An antibody against a cyanobacterial heavy-metal-associated domain

The surface covered by the binder comprised an exposed strand, the loop following it, a neighbouring helix and nearby parts of the sheet. It belonged to a heavy-metal-associated domain-containing protein from Cyanobacteriota, and the binder was an antibody Fv. The structures and changes in binding described here were all predicted, and none was measured.

Target sequence: MPIQLYVPSIICKNCADKVAQAIVNTDPKAAVKIDLETKHVEAETQATELAVRTAIAAIGTQSTKKRLRK

Starting heavy and light chains: VH: QVQLVQSGAEVKKPGSSVKVSCKASGGTFDNSYIGWVRQAPGQGLEWVGSVIPLFDATNYARKFQGRVTITADKSSNIAYMELTSLRFEDTAVYYCARTNYTIKYVRGRYESVFDDVWGQGTTVTVSS VL: QSALTQPPSASGSPGQSVTISCTGTYNDVGNFDFLSWYQQHAGKVPKLMIFEGSKRPSGVPDRFSGSKSGNTASLTVSGLQAEDEADYYCSSHPGLGTYSVFGGGTKLTVL

Numbering ran sequentially along each chain. At the start, the third heavy-chain binding loop, CDR-H3, formed backbone hydrogen bonds with target Val32, Ile34 and Leu36 and reached across to Lys13 and Asp17 on the helix. The light chain lay against target Ile11 to Lys13 and Leu36 to Lys39. Each candidate was made from the best design so far, and only improvements were carried forward.

When heavy leucine 54 to isoleucine was introduced, predicted binding declined. This CDR-H2 leucine had no steady target contact, and the candidate could not be placed reliably on the target, so the contacts did not explain the loss.

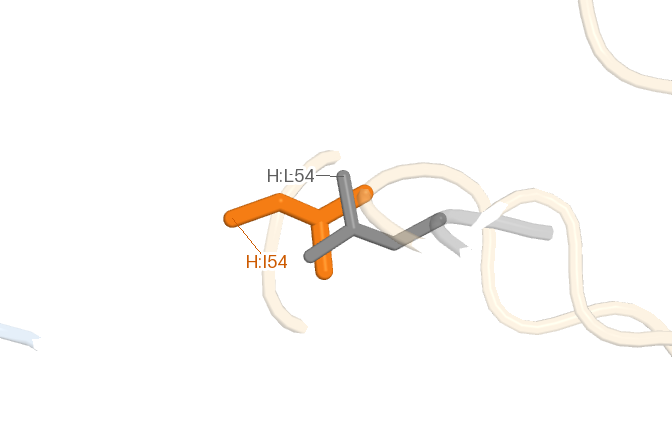
Heavy leucine 54 to isoleucine, with no target residue near enough to draw; close-ups show the old side chain in gray, the new in orange and the target in blue. The close-ups each come from a single predicted structure, whose polar contacts are dashed; the discussion ignores those that don't recur across predictions.

If heavy tyrosine 101 was changed to methionine, binding was expected to weaken greatly. The tyrosine, in CDR-H3, had made backbone hydrogen bonds to target Asp35 and Leu36 while resting against Leu36 and Glu37. Methionine gave no dependable model of the complex, perhaps because a flexible chain supported this stretch of backbone less well than a ring.

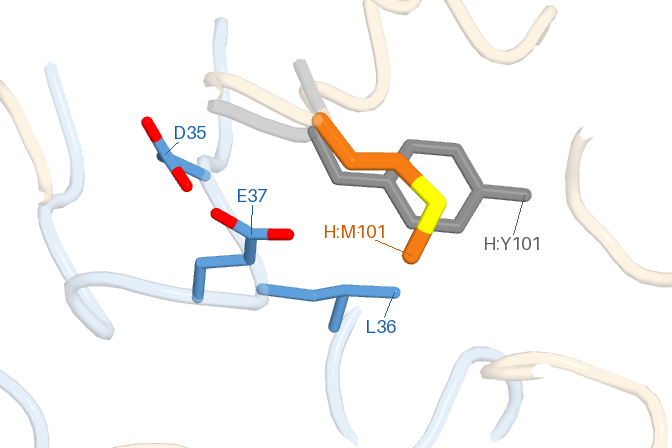
Heavy tyrosine 101 to methionine, with target Asp35, Leu36 and Glu37.

Light glycine 95 to alanine, compared with the best design so far, produced about equivalent predicted binding. The CDR-L3 glycine had only grazed target Lys39, and the added methyl group found no lasting partner.

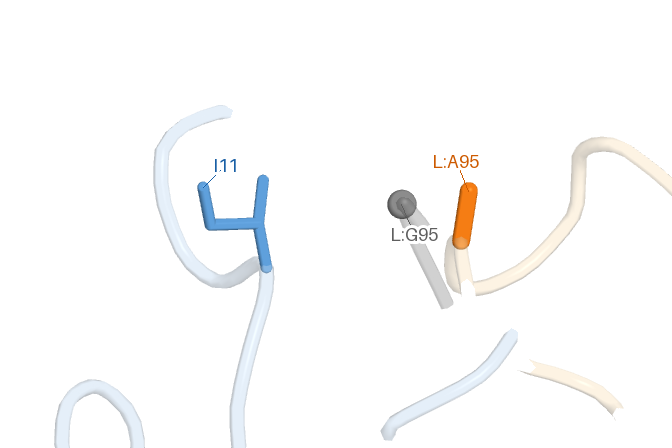
Light glycine 95 to alanine, with target Ile11.

Computed binding after heavy tyrosine 105 to valine was about the same. This CDR-H3 tyrosine had lain against target Asp17, Ala20, Val32 and Ile34, hydrogen bonding to Asp17 and, backbone to backbone, to Val32. Valine kept none of these contacts, but the binder shifted and heavy Tyr110 came against Asp17, which may have compensated.

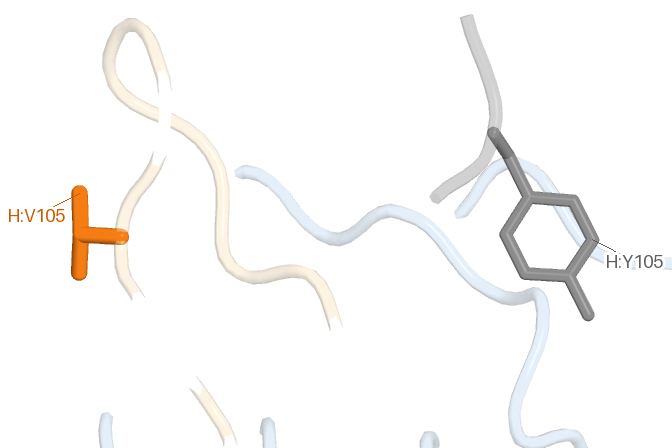
Heavy tyrosine 105 to valine, with the old binder laid onto the new pose and no target residue near enough to draw.

The candidate carrying heavy tyrosine 105 to arginine was predicted to bind less strongly than the best design so far. Its placement was uncertain. Although arginine could in principle pair with target Asp17, its charge probably suited the nonpolar patch of Ala20, Val32 and Ile34 poorly.

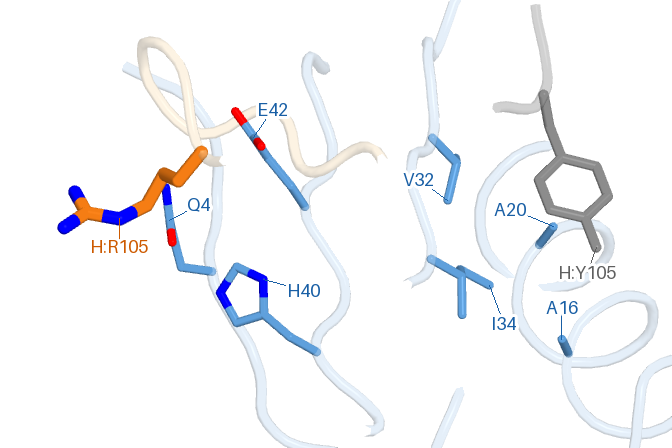
Heavy tyrosine 105 to arginine, laid onto the earlier pose, with target residues including Ala20, Val32 and Ile34.

When light glutamate 52 to leucine was introduced, modelled binding declined. The CDR-L2 glutamate had made only glancing contact with target Lys13, and the candidate had no reliable position. Removing a negative charge near that lysine may have cost more than the slight contact suggested.

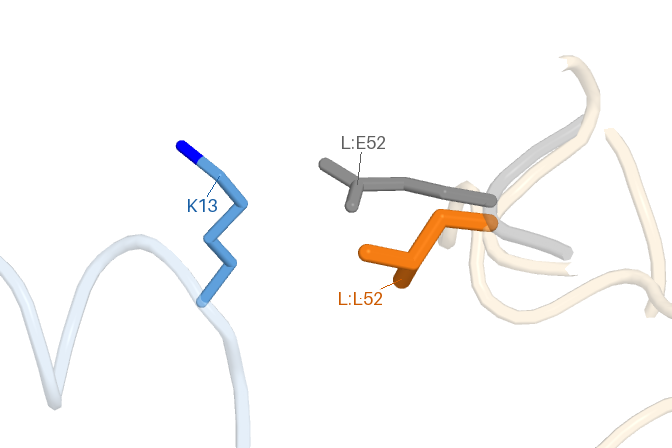
Light glutamate 52 to leucine, laid onto the earlier pose, with target Lys13.

If heavy tyrosine 110 was changed to arginine, binding was expected to improve. The CDR-H3 tyrosine had leaned on target Lys13 and hydrogen bonded to it, whereas arginine formed a salt bridge with Asp17. Elsewhere, light Asp33 gained a salt bridge with Lys13, and light Gly97 a backbone hydrogen bond to target Glu37. The new pairings apparently outweighed the arginine's closeness to the like charge of Lys13. This candidate became the best design so far.

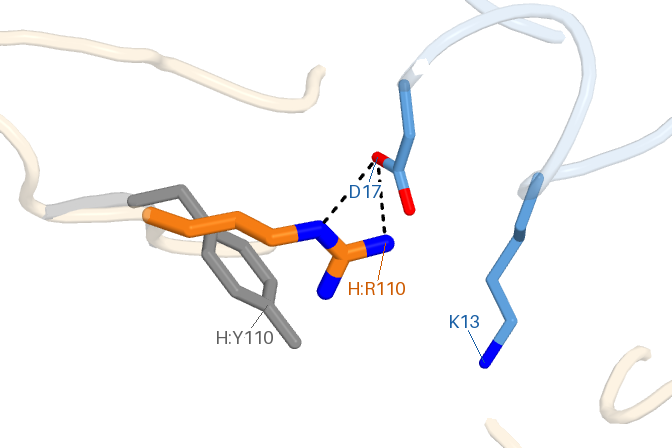
Heavy tyrosine 110 to arginine, with target Lys13 and Asp17.

Heavy tyrosine 105 to arginine, now compared with the design containing heavy Arg110, produced far looser predicted binding. The tyrosine had by then added a hydrogen bond to the backbone of target Asp17, and its replacement again left the complex uncertain. With Arg110 already paired to Asp17, another positive charge probably had little to offer.

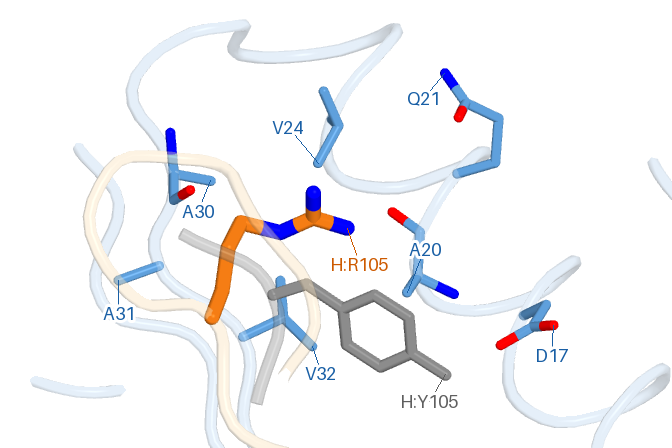
Heavy tyrosine 105 to arginine, laid onto the earlier pose, with target residues including Asp17, Ala20 and Val32.

Predicted binding after light leucine 96 to lysine was much stronger. The CDR-L3 leucine had touched target Ile11 and Leu36 and made a backbone hydrogen bond to Lys39; lysine kept only the Ile11 contact, and light Gly97 lost its bond to Glu37. Meanwhile heavy Phe55 met target His40, heavy Tyr101 regained its backbone hydrogen bond to Asp35, and light Asp33 met Cys12. The lysine's own contacts did not explain the gain, which may have come from resettling of the wider interface. The replacement was carried forward.

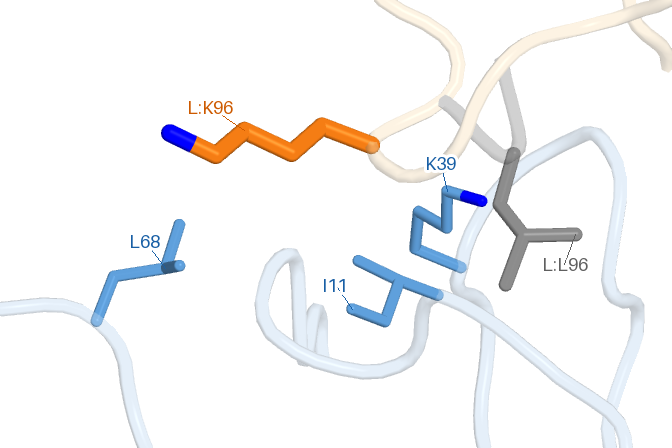
Light leucine 96 to lysine, with the old binder laid onto the new pose and target Ile11, Lys39 and Leu68.

The candidate with heavy tyrosine 105 to lysine was predicted to bind far less strongly than the best design so far. No trustworthy arrangement emerged. As with arginine, a long cationic side chain seemed a poor substitute for a ring lying across target Ala20, Val32 and Ile34.

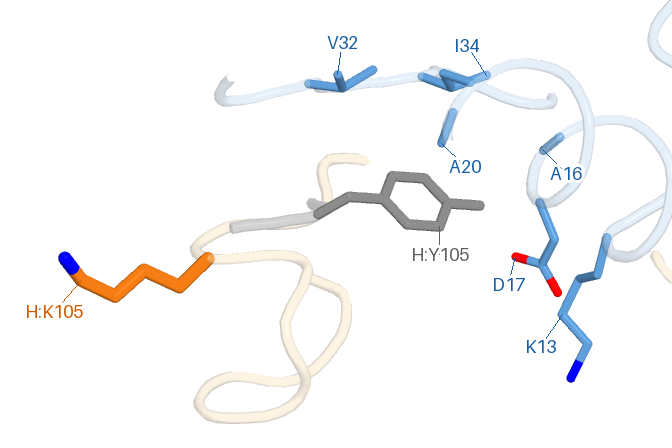
Heavy tyrosine 105 to lysine, laid onto the earlier pose, with target residues including Asp17, Ala20, Val32 and Ile34.

When heavy tyrosine 101 to histidine was introduced, computed binding improved. Histidine preserved the backbone hydrogen bonds to target Asp35 and Leu36 and the close fit against Leu36. The unchanged contacts left the gain unexplained, although a compact, polar ring might suit this acidic turn better than either tyrosine or methionine. This replacement was also kept.

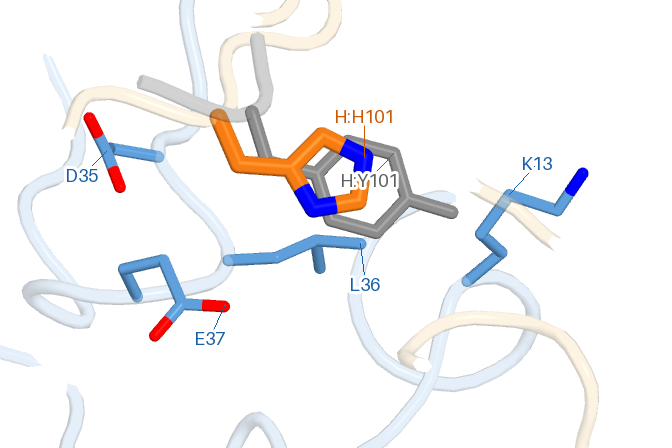
Heavy tyrosine 101 to histidine, with target Lys13, Asp35, Leu36 and Glu37.

If heavy threonine 102 was changed to asparagine, binding was expected to stay about the same. Both side chains rested against target Lys33 from CDR-H3. Asparagine also reached Asp35, and heavy Thr99 and His101 met Glu37, but the extra contacts brought no clear benefit.

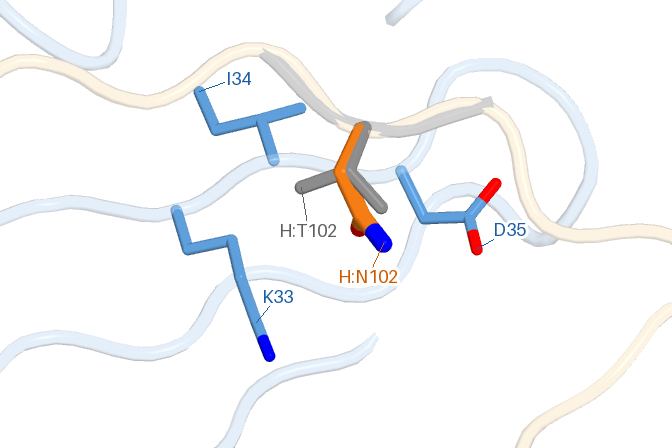
Heavy threonine 102 to asparagine, with target Lys33, Ile34 and Asp35.

Heavy aspartate 56 to serine, compared with the best design so far, produced much the same predicted binding. Neither residue engaged the target steadily, so the charge at this CDR-H2 position appeared to matter little.

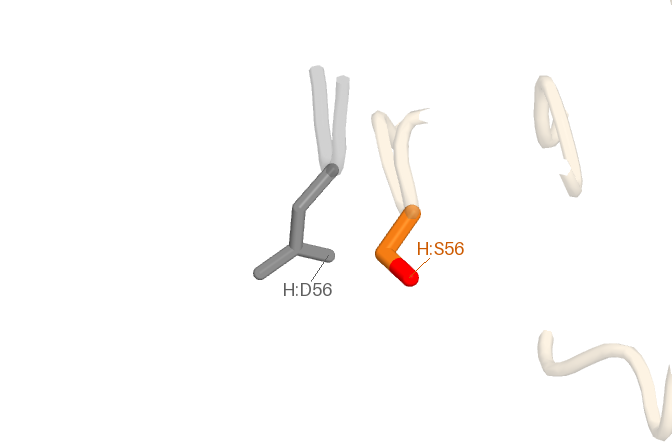
Heavy aspartate 56 to serine, with no target residue near enough to draw.

Modelled binding after heavy serine 32 to threonine was essentially unchanged. Both small hydroxyl side chains merely brushed target Thr38 from CDR-H1. Heavy Leu54 lost a contact it had acquired with target His40, at no evident cost.

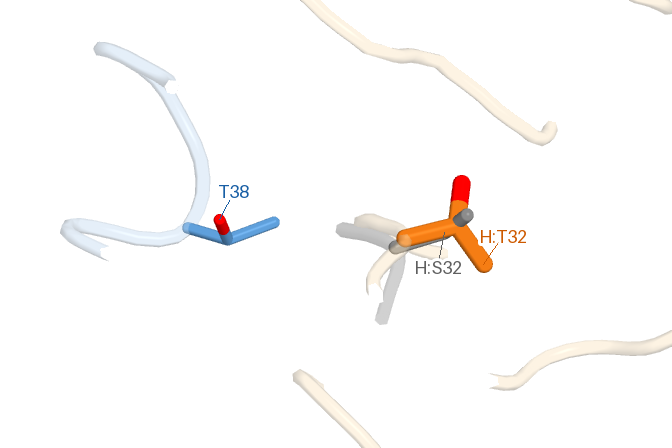
Heavy serine 32 to threonine, with target Thr38.

The candidate bearing heavy leucine 54 to tyrosine was predicted to bind about as strongly as the best design so far. Leucine had rested on target His40, whereas tyrosine only skimmed Gln4. The His40 contact again seemed dispensable, leaving the earlier isoleucine result unexplained.

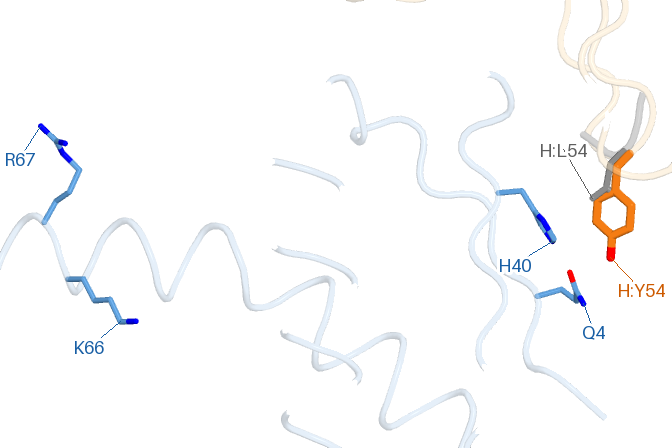
Heavy leucine 54 to tyrosine, with target Gln4, His40, Lys66 and Arg67.

When heavy tyrosine 105 to tryptophan was introduced, predicted binding declined. The larger ring covered the same patch, added target Ala16 and retained hydrogen bonds to Asp17 and Val32, while light Asp33 regained a salt bridge with Lys13. However, the bond to the Asp17 backbone disappeared, and heavy Arg110 no longer lay snugly against Asp17. The extra bulk may have disturbed the fit around that aspartate.

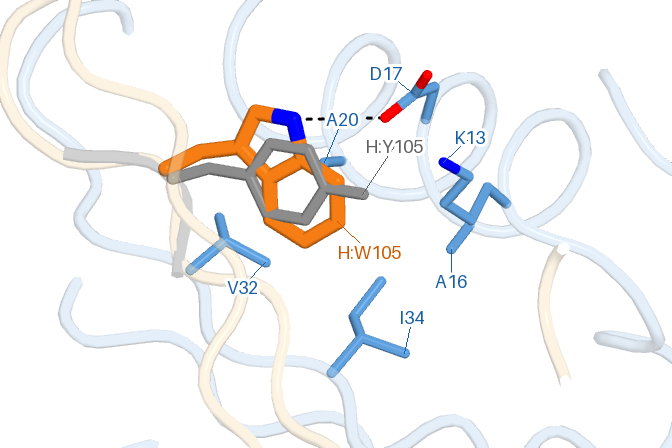
Heavy tyrosine 105 to tryptophan, with target residues including Ala16, Asp17, Ala20, Val32 and Ile34.

If light phenylalanine 34 was changed to tyrosine, binding was expected to hold roughly steady. The CDR-L1 phenylalanine had come to lie against target Ile11, Leu36 and Glu37. Tyrosine kept the Ile11 and Leu36 contacts and hydrogen bonded to Lys39 and the Leu36 backbone, while light Asn31 bonded to the Ile11 backbone. These bonds may have only repaid the cost of displacing water.

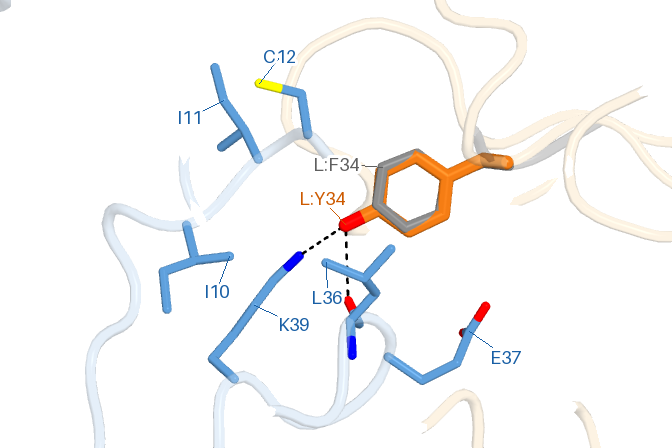
Light phenylalanine 34 to tyrosine, with target residues including Ile11, Leu36, Glu37 and Lys39.

Light phenylalanine 34 to isoleucine, compared with the best design so far, produced looser predicted binding. Isoleucine scarcely reached target Ile11 and lost Leu36 and Glu37. New hydrogen bonds from heavy Lys74 to the target Arg69 backbone and from heavy Thr102 to Asp35 did not compensate. Spanning Ile11 and Leu36 seemed to require an aromatic ring's reach.

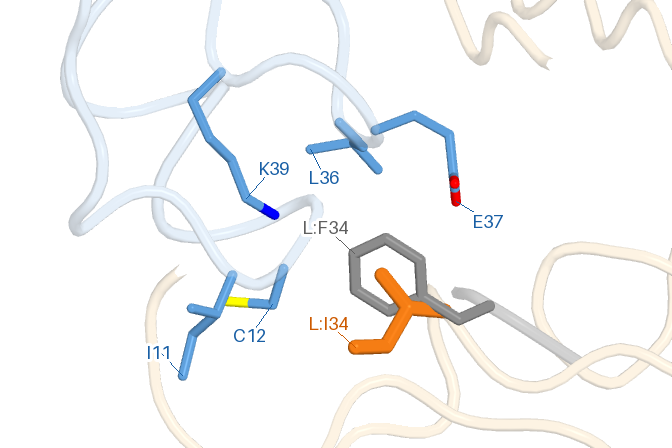
Light phenylalanine 34 to isoleucine, with target residues including Ile11, Leu36 and Glu37.

The best design overall combined heavy tyrosine 110 to arginine, light leucine 96 to lysine and heavy tyrosine 101 to histidine. It was predicted to bind far more strongly than the starting antibody, with a confidently modelled interface.

Final heavy and light chains: VH: QVQLVQSGAEVKKPGSSVKVSCKASGGTFDNSYIGWVRQAPGQGLEWVGSVIPLFDATNYARKFQGRVTITADKSSNIAYMELTSLRFEDTAVYYCARTNHTIKYVRGRRESVFDDVWGQGTTVTVSS VL: QSALTQPPSASGSPGQSVTISCTGTYNDVGNFDFLSWYQQHAGKVPKLMIFEGSKRPSGVPDRFSGSKSGNTASLTVSGLQAEDEADYYCSSHPGKGTYSVFGGGTKLTVL

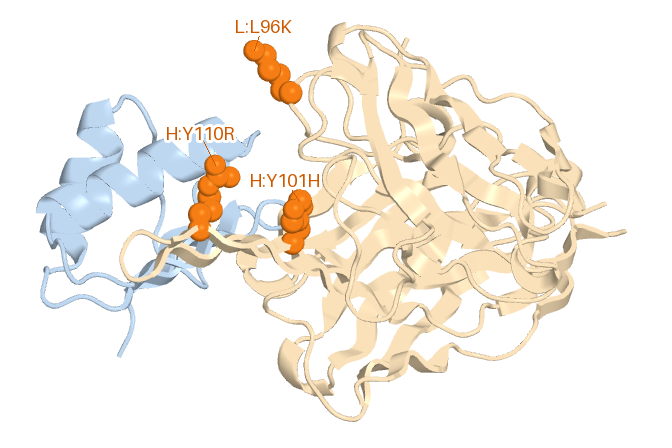
The whole final complex, with the target in pale blue, the binder in pale orange and the side chains that differ from the start as orange spheres.

For this target, the predictions favored a CDR-H3 backbone paired with Val32, Ile34 and Leu36, with a ring at heavy 101, preferably histidine. They favored tyrosine at heavy 105 over the nonpolar patch beside target Asp17, although valine was tolerated in the starting design with a shifted pose. On the helix they favored complementary charges: heavy Arg110 for Asp17, and light Asp33 and Glu52 near Lys13. Target Ile11 and Leu36 were best met by phenylalanine or tyrosine at light 34, and lysine was preferred to leucine at light 96 for reasons that remained unclear.

The replacements to avoid, by these predictions, were arginine, lysine or tryptophan at heavy 105, methionine at heavy 101, leucine at light 52, and isoleucine at light 34 or heavy 54. The modest changes tried at heavy 32, 56 and 102 and at light 95 made little computed difference.